Interviewer: What is the target, and where does the binder sit on it?

Designer: It is a NIPSNAP domain-containing protein from Mesorhizobium. The site spans helices, strands and loops, mixing aromatic and aliphatic side chains with charged ones. All structures and outcomes here are computed, so experiments might tell a different story.

Interviewer: The target sequence is: MIYELRHYVPIEGMKDKMRERFARDSLPLFRKTGIKLMDFWETPDTGEIWYVVEWPSEEAVKKGWEDFVQTPEWKEIAARTEQDGPLSTSRGIVLKRPDFVKSEWPMPLHVPDHQ

The starting design, a helical minibinder of 71 residues, is: SERRRRDRGAFRRARQDPEVLRLLAELRARVRDAFGAGDREAKEEHLREAKRFAAANGLADLDEFLENNLF

Co-folded model of the target and the binder:
Amino acid sequence: MIYELRHYVPIEGMKDKMRERFARDSLPLFRKTGIKLMDFWETPDTGEIWYVVEWPSEEAVKKGWEDFVQTPEWKEIAARTEQDGPLSTSRGIVLKRPDFVKSEWPMPLHVPDHQ
Amino acid sequence: SERRRRDRGAFRRARQDPEVLRLLAELRARVRDAFGAGDREAKEEHLREAKRFAAANGLADLDEFLENNLF
């Protein structure tokens, strides 16, 4: 298994917009497009976002994001939410479990169904 | 940090000039479209154009942002 650690730093004045877009738009679209979100955090005070995605291979990292950005949904979201500029800067780091660490990532992030 | 330096230079300038902001967004959308299509040559061409435009408008420290912020 391959993991990707992503880090998002909000641009000045965009912290709340970045948080809202993740909650309302990005996380639902991750579910719809099959991006396997393992965990998701924000840094206290700064509002930086950190999350981990599980991928079947390193090749799948690029293909998974290619598919994501090509969705009509992401194109609409990006155009709508970035009219006044981008919300964040971000980077991803590809990681693997070294052979001296025997534990696996516990479980994907669970969003309860409260219908 | 470099993220803060990019924030100060690029986005302060972009917010001050609505035409530059609009054109940069269009160039970024072309990079995203080429990336999503798996068209590496088109992506690299659009990325060069975006970097050249940013540099011409005093946003030269956006190179890493433009390379990495597709989603």

If R3E and G36Q were the only changes to this binder, would binding stay the same?

Designer: No, it is predicted to fall sharply, so the start stays. Binder R3, in helix 1, lies near the like-charged target R91, while G36, in helix 2, grazes target E66, V69 and Q70. The variant cannot be placed reliably. Glutamine may crowd a spot that suits glycine, but the two effects cannot be separated.

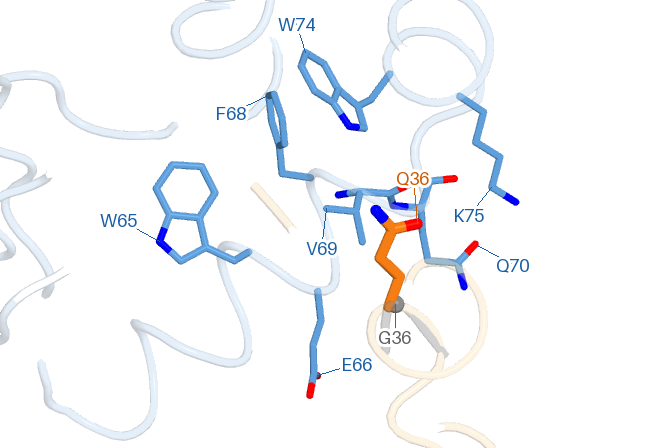
G36Q laid onto the earlier pose near target E66, V69 and Q70, with the old side chain gray, the new one orange and target residues blue. The close-ups each come from a single predicted structure, whose polar contacts are dashed; some don't hold up in repeat predictions, and the text doesn't count them.

Interviewer: Does the F71H variant show enhanced affinity over the start?

Designer: No, predicted affinity is greatly diminished. The binder's last residue, F71, rests against target R6, W65, F68, V69 and W74, and its backbone hydrogen-bonds to target Y8. With histidine, no dependable binding arrangement emerges. A smaller, more polar ring probably suits this largely hydrophobic pocket poorly.

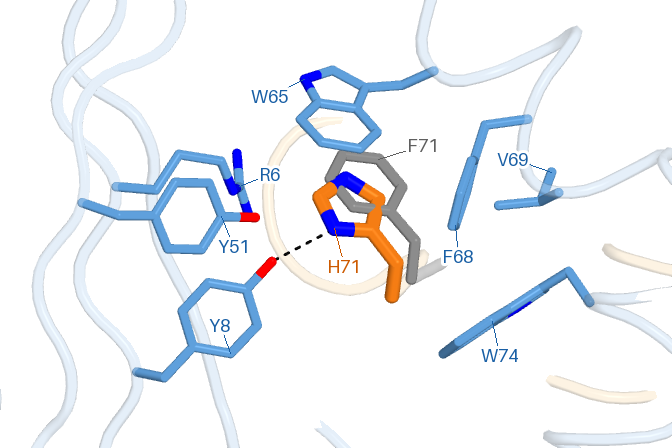
F71H among target R6, Y8, W65, F68, V69 and W74.

Interviewer: Is the A25N variant a weaker or stronger partner?

Designer: Stronger, the prediction suggests, and it becomes the best design so far. Alanine at this helix 2 position makes no lasting contact, whereas asparagine hydrogen-bonds to the backbone of target E82. Binder R15 also settles against target D84. The amide seems to supply the reach and polarity that a methyl group lacks.

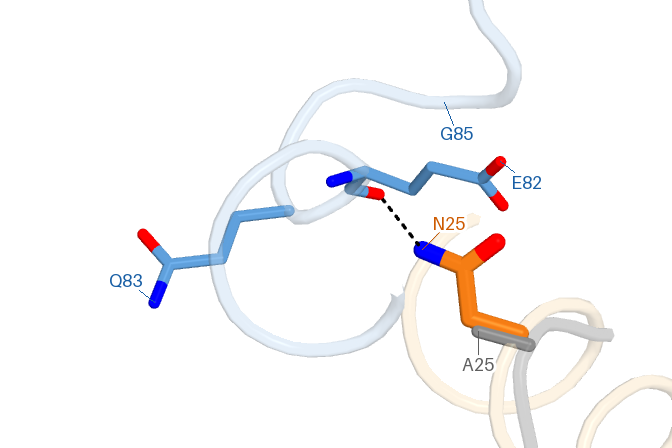
A25N beside target E82, Q83 and G85.

Interviewer: Predict the consequence of adding N68T for target engagement.

Designer: Probably no change, so N68 stays. This binder loop residue only brushes target S90, and threonine similarly brushes target S90 and R91. Neither small polar side chain appears to contribute much.

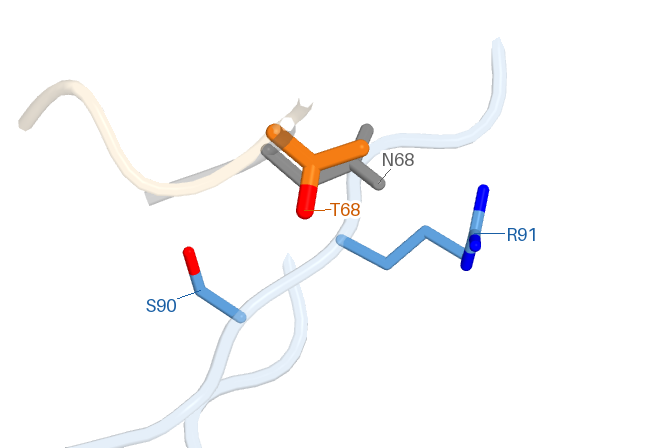
N68T near target S90 and R91.

Interviewer: If R4S and R15M were the only differences from the best design so far, would binding remain the same?

Designer: Yes, it is expected to, and neither is kept. Both lie in helix 1. Serine gives up R4's hydrogen bond to target H7, packing on target V9 and salt bridge to target E48. Methionine keeps R15's contact with target D84, but loses target M14 and the bond to target E12's backbone. Binder N69 leaves target T89 and switches a backbone partner from target S90 to S88. The contacts don't explain why these losses cost so little.

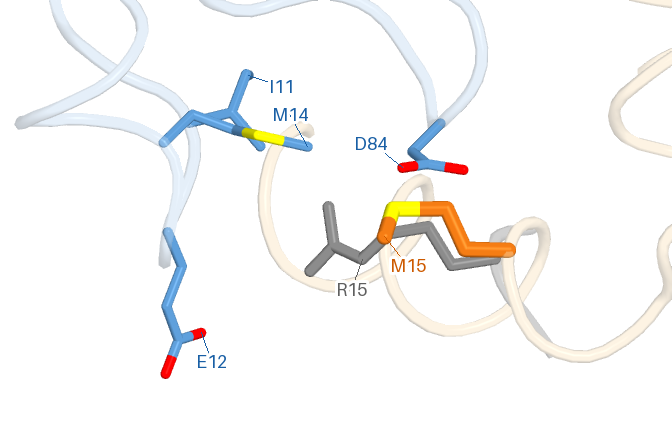
R15M near target I11, E12, M14 and D84.

Interviewer: Does L70V enhance affinity?

Designer: No, computed affinity is comparable, and leucine stays. In the binder's terminal loop, L70 skims target V69 and W74, while the shorter valine has no persistent contact. Binder R15 loses its bond to target E12's backbone, and binder F71 loses touch with target F68, apparently at little cost.

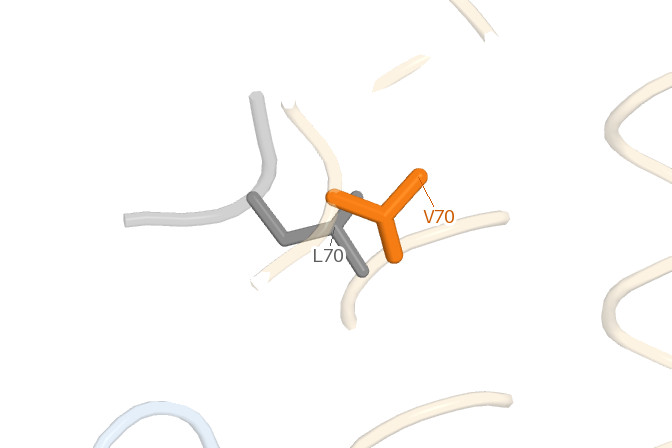
L70V, with no target residue close enough to draw.

Interviewer: Is the variant with R4Q and R8D a weaker or stronger partner?

Designer: Much stronger in the prediction, and both helix 1 mutations join A25N. Q4 still lies against target V9, though it drops the links to target H7 and E48. D8 packs against target E12 as R8 does, and adds a hydrogen bond to its backbone. Meanwhile binder R15 loses its bond to that backbone, and binder E64 its salt bridge to target R91. A shorter side chain at position 8 may fit this loop better despite the nearby negative charge, but neither mutation can take the credit alone.

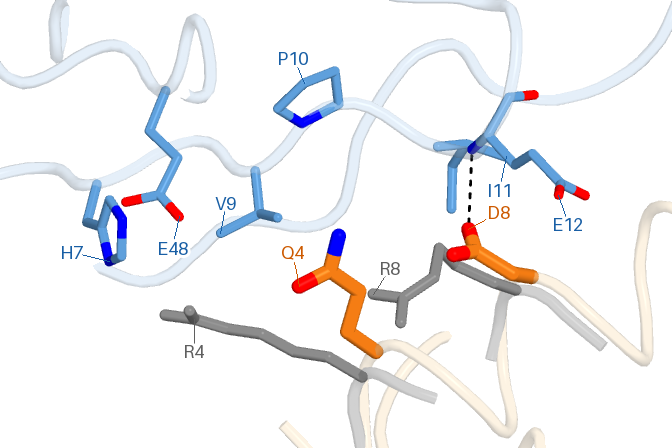
R8D and R4Q with target H7, V9, P10, I11, E12 and E48.

Interviewer: What do you predict for engagement with R6Q?

Designer: Probably no change, so it is left out. Neither side chain at this helix 1 position holds onto the target. Binder R3 comes near target R91 and binder R15 slips off target D84, without an evident net effect.

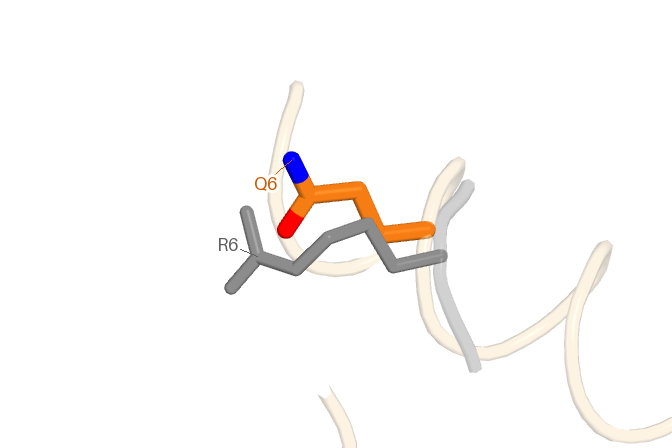
R6Q, with no target residue within drawing distance.

Interviewer: With L23T as the only difference, would binding stay the same?

Designer: Yes, as modelled, and L23 remains. Neither leucine nor threonine at this helix 2 position engages the target steadily. Binder E64 packs against target R91 and regains their salt bridge, which suggests that this pairing is not decisive.

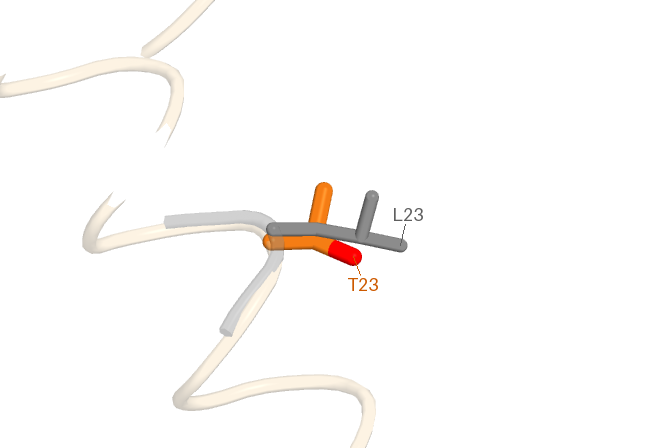
L23T, with no target residue near enough to show.

Interviewer: Does G38Q improve affinity over the best design so far?

Designer: No, predicted affinity drops steeply. G38, in the loop after helix 2, lightly touches target E66, while glutamine finds no stable partner. Binder F35 loses target K62, although binder R28 gains packing on target P86 and the backbone of binder L70 bonds to target W74. Glycine can adopt backbone angles that other residues resist, so it may help this turn position F35.

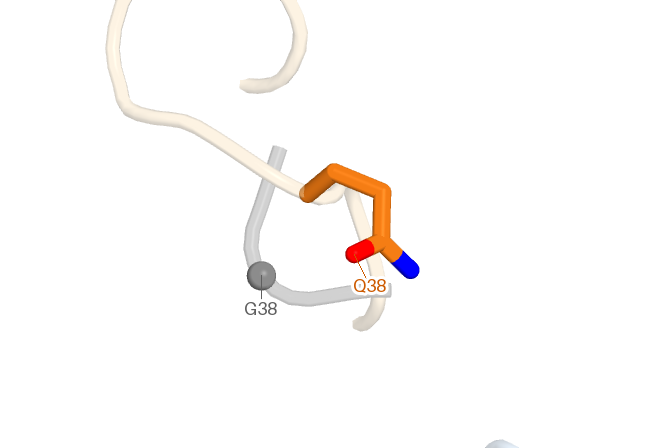
G38Q, with the old binder laid onto the new pose and no target residue in drawing range.

Interviewer: Do R12L and L21A together make a weaker or stronger partner?

Designer: Far weaker, by prediction. In helix 1, leucine cannot replace R12's salt bridge to target E12. In helix 2, alanine loses L21's packing against target D84. Binder E64 pairs with target R91 again, but that does not compensate. Each mutation releases a different target loop, and either or both could be responsible.

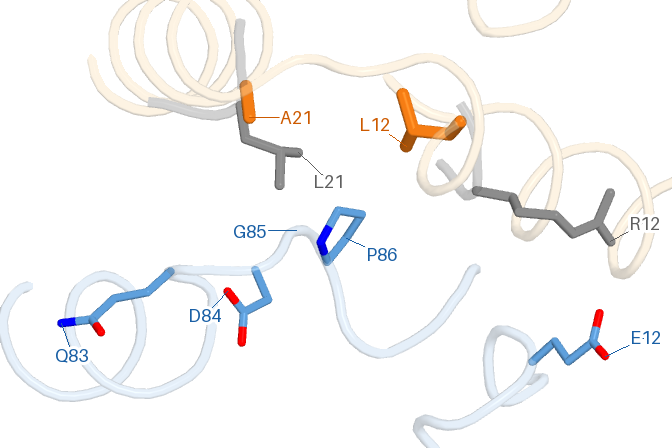
L21A and R12L with target E12, Q83, D84, G85 and P86.

Interviewer: Predict how D8F with A37V affects engagement.

Designer: Probably much weaker engagement. F8 lies against target I11 and E12 but lacks D8's hydrogen bond to the backbone. At the end of helix 2, A37 grazes target Q70, whereas valine makes no regular contact. Binder F35 loses target K62 and W65, while binder R3 meets target R91 and binder L24 meets target P86. The added bulk may shift the binder, though I cannot assign that to either mutation.

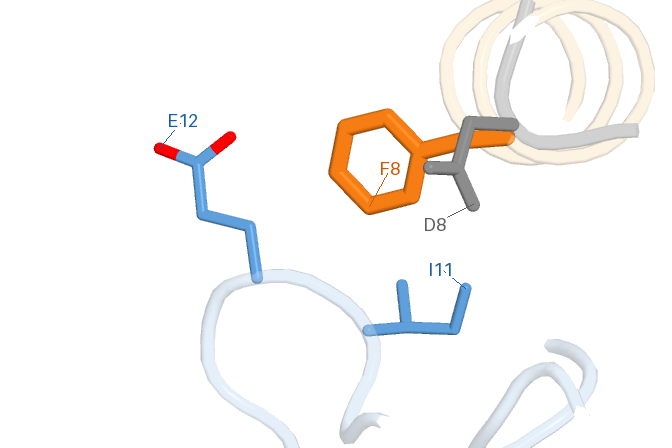
D8F beside target I11 and E12, with the old binder laid onto the new pose.

Interviewer: If D61E were the only difference, would binding remain the same?

Designer: No, it is predicted to increase, and this becomes the best design so far. Neither acid in this binder loop makes sustained contact with the target. Elsewhere, binder Q4 gains hydrogen bonds to target T89 and the backbone of target P10, and the backbone of binder L70 bonds to target W74. The longer side chain may adjust how the binder sits, but any such effect is indirect.

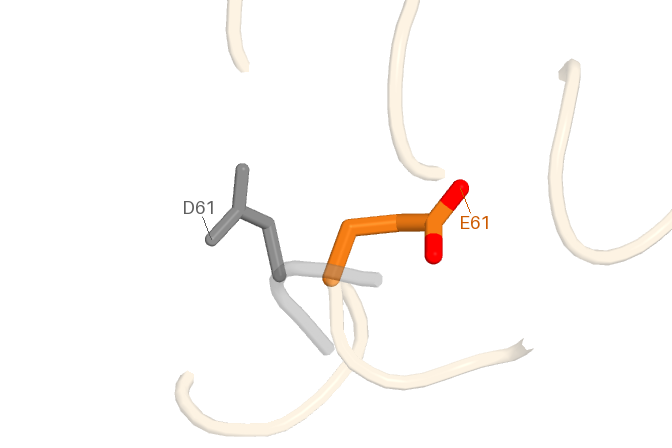
D61E, with no target residue close enough to appear.

Interviewer: Does the F11E variant show enhanced affinity over that design?

Designer: No, modelled affinity is greatly reduced. From helix 1, F11 rests on target I11 and P86, and glutamate holds neither. Binder Q4 also loses target V9, P10 and T89. New contacts from binder N25, R28 and F65 do not make up for it. Putting a charge in place of the ring probably removes a hydrophobic link between two target loops.

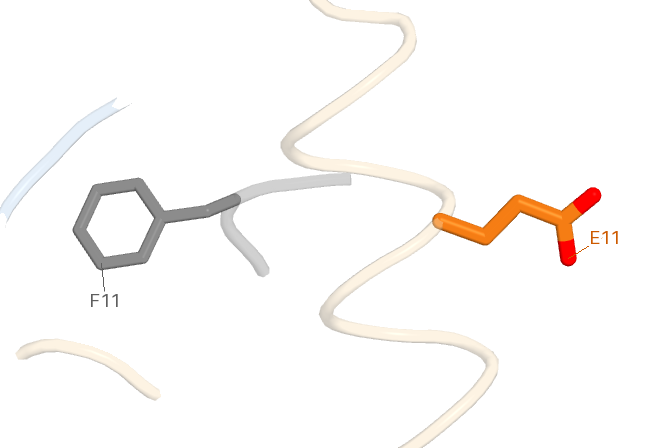
F11E, with the old binder laid onto the new pose and no target residue near enough to draw.

Interviewer: Is the R15H variant a weaker or stronger partner?

Designer: Much weaker, it appears from the prediction. Binder R15 lies along target M14 and D84. Histidine keeps D84 and even bonds to its backbone, but loses M14. That loss is an incomplete explanation, because methionine also loses M14 and is tolerated alongside R4S. A long, flexible side chain may simply fit here better than a rigid ring.

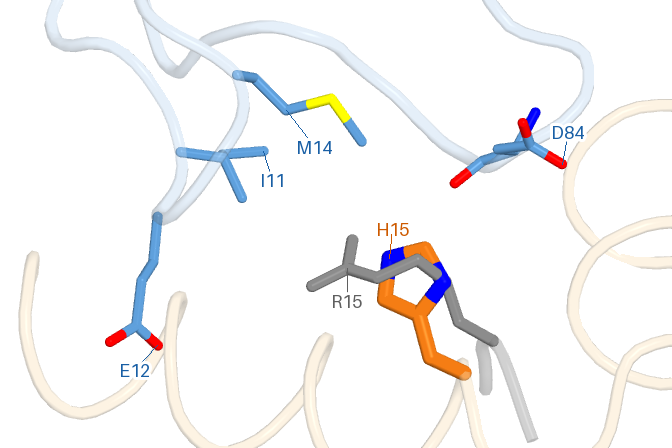
R15H near target I11, E12, M14 and D84.

Interviewer: What consequence do you predict for F65L with F71P?

Designer: Probably weaker engagement, so neither is kept. In helix 4, L65 retains F65's contacts with target P86 and T89. P71 keeps the backbone bond to target Y8 and the hydrophobic contacts, but loses target R6. Binder D33 loses its salt bridge to target K75, and binder N69 loses target T89 and the bond to target S90's backbone, although binder N25 and R28 gain contacts. Smaller side chains may fill these surfaces less well, or proline may constrain the tail.

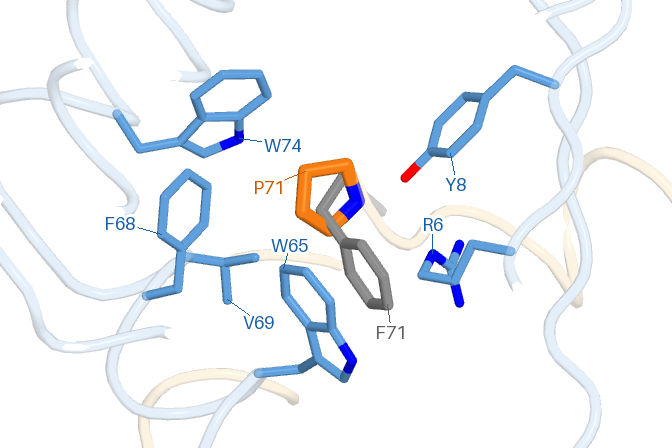
F71P among target R6, Y8, W65, F68, V69 and W74.

Interviewer: Which design comes out best overall?

Designer: The one carrying R4Q, R8D, A25N and D61E. It is predicted to bind far better than the start, with a confidently modelled interface. Its sequence is: SERQRRDDGAFRRARQDPEVLRLLNELRARVRDAFGAGDREAKEEHLREAKRFAAANGLAELDEFLENNLF

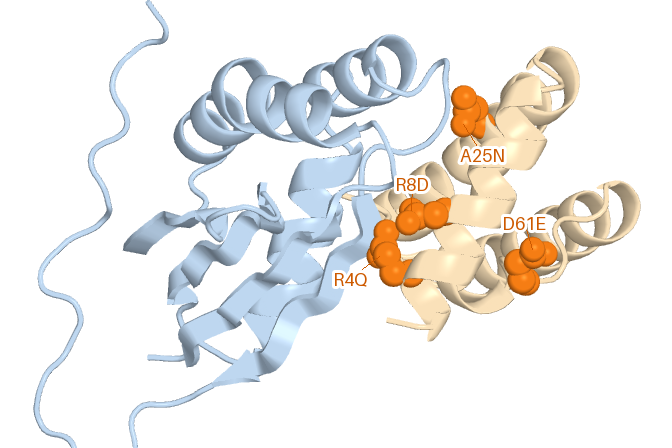
The final complex, with the target pale blue, the binder pale orange and side chains that differ from the start as orange spheres.

Interviewer: What does this target want from a binder?

Designer: The predictions favor phenylalanines on its hydrophobic patches, most clearly binder F71 against target W65, F68, V69 and W74, and binder F11 against target I11 and P86. Binder F35 covers target K62, W65, E66 and V69, and binder F65 covers target P86 and T89, though neither is tested alone.

Around these, they favor polar side chains that reach the target's backbone: binder Q4, D8 and N25 bond to target P10, E12 and E82, respectively. The best design also keeps a long, flexible residue at 15, leucine at 21, glutamate at 61, and salt bridges from binder R12, R28 and D33 to target E12, E82 and K75.

They argue against polar replacements at binder positions 11 and 71, histidine at 15 and replacing glycine at 38. Extra bulk at 8, 36 or 37 and the loss of R12 or L21 are suspect too, though only from paired mutations. The substitutions at 6, 23, 68 and 70, where side chains have little contact with the target, make little predicted difference.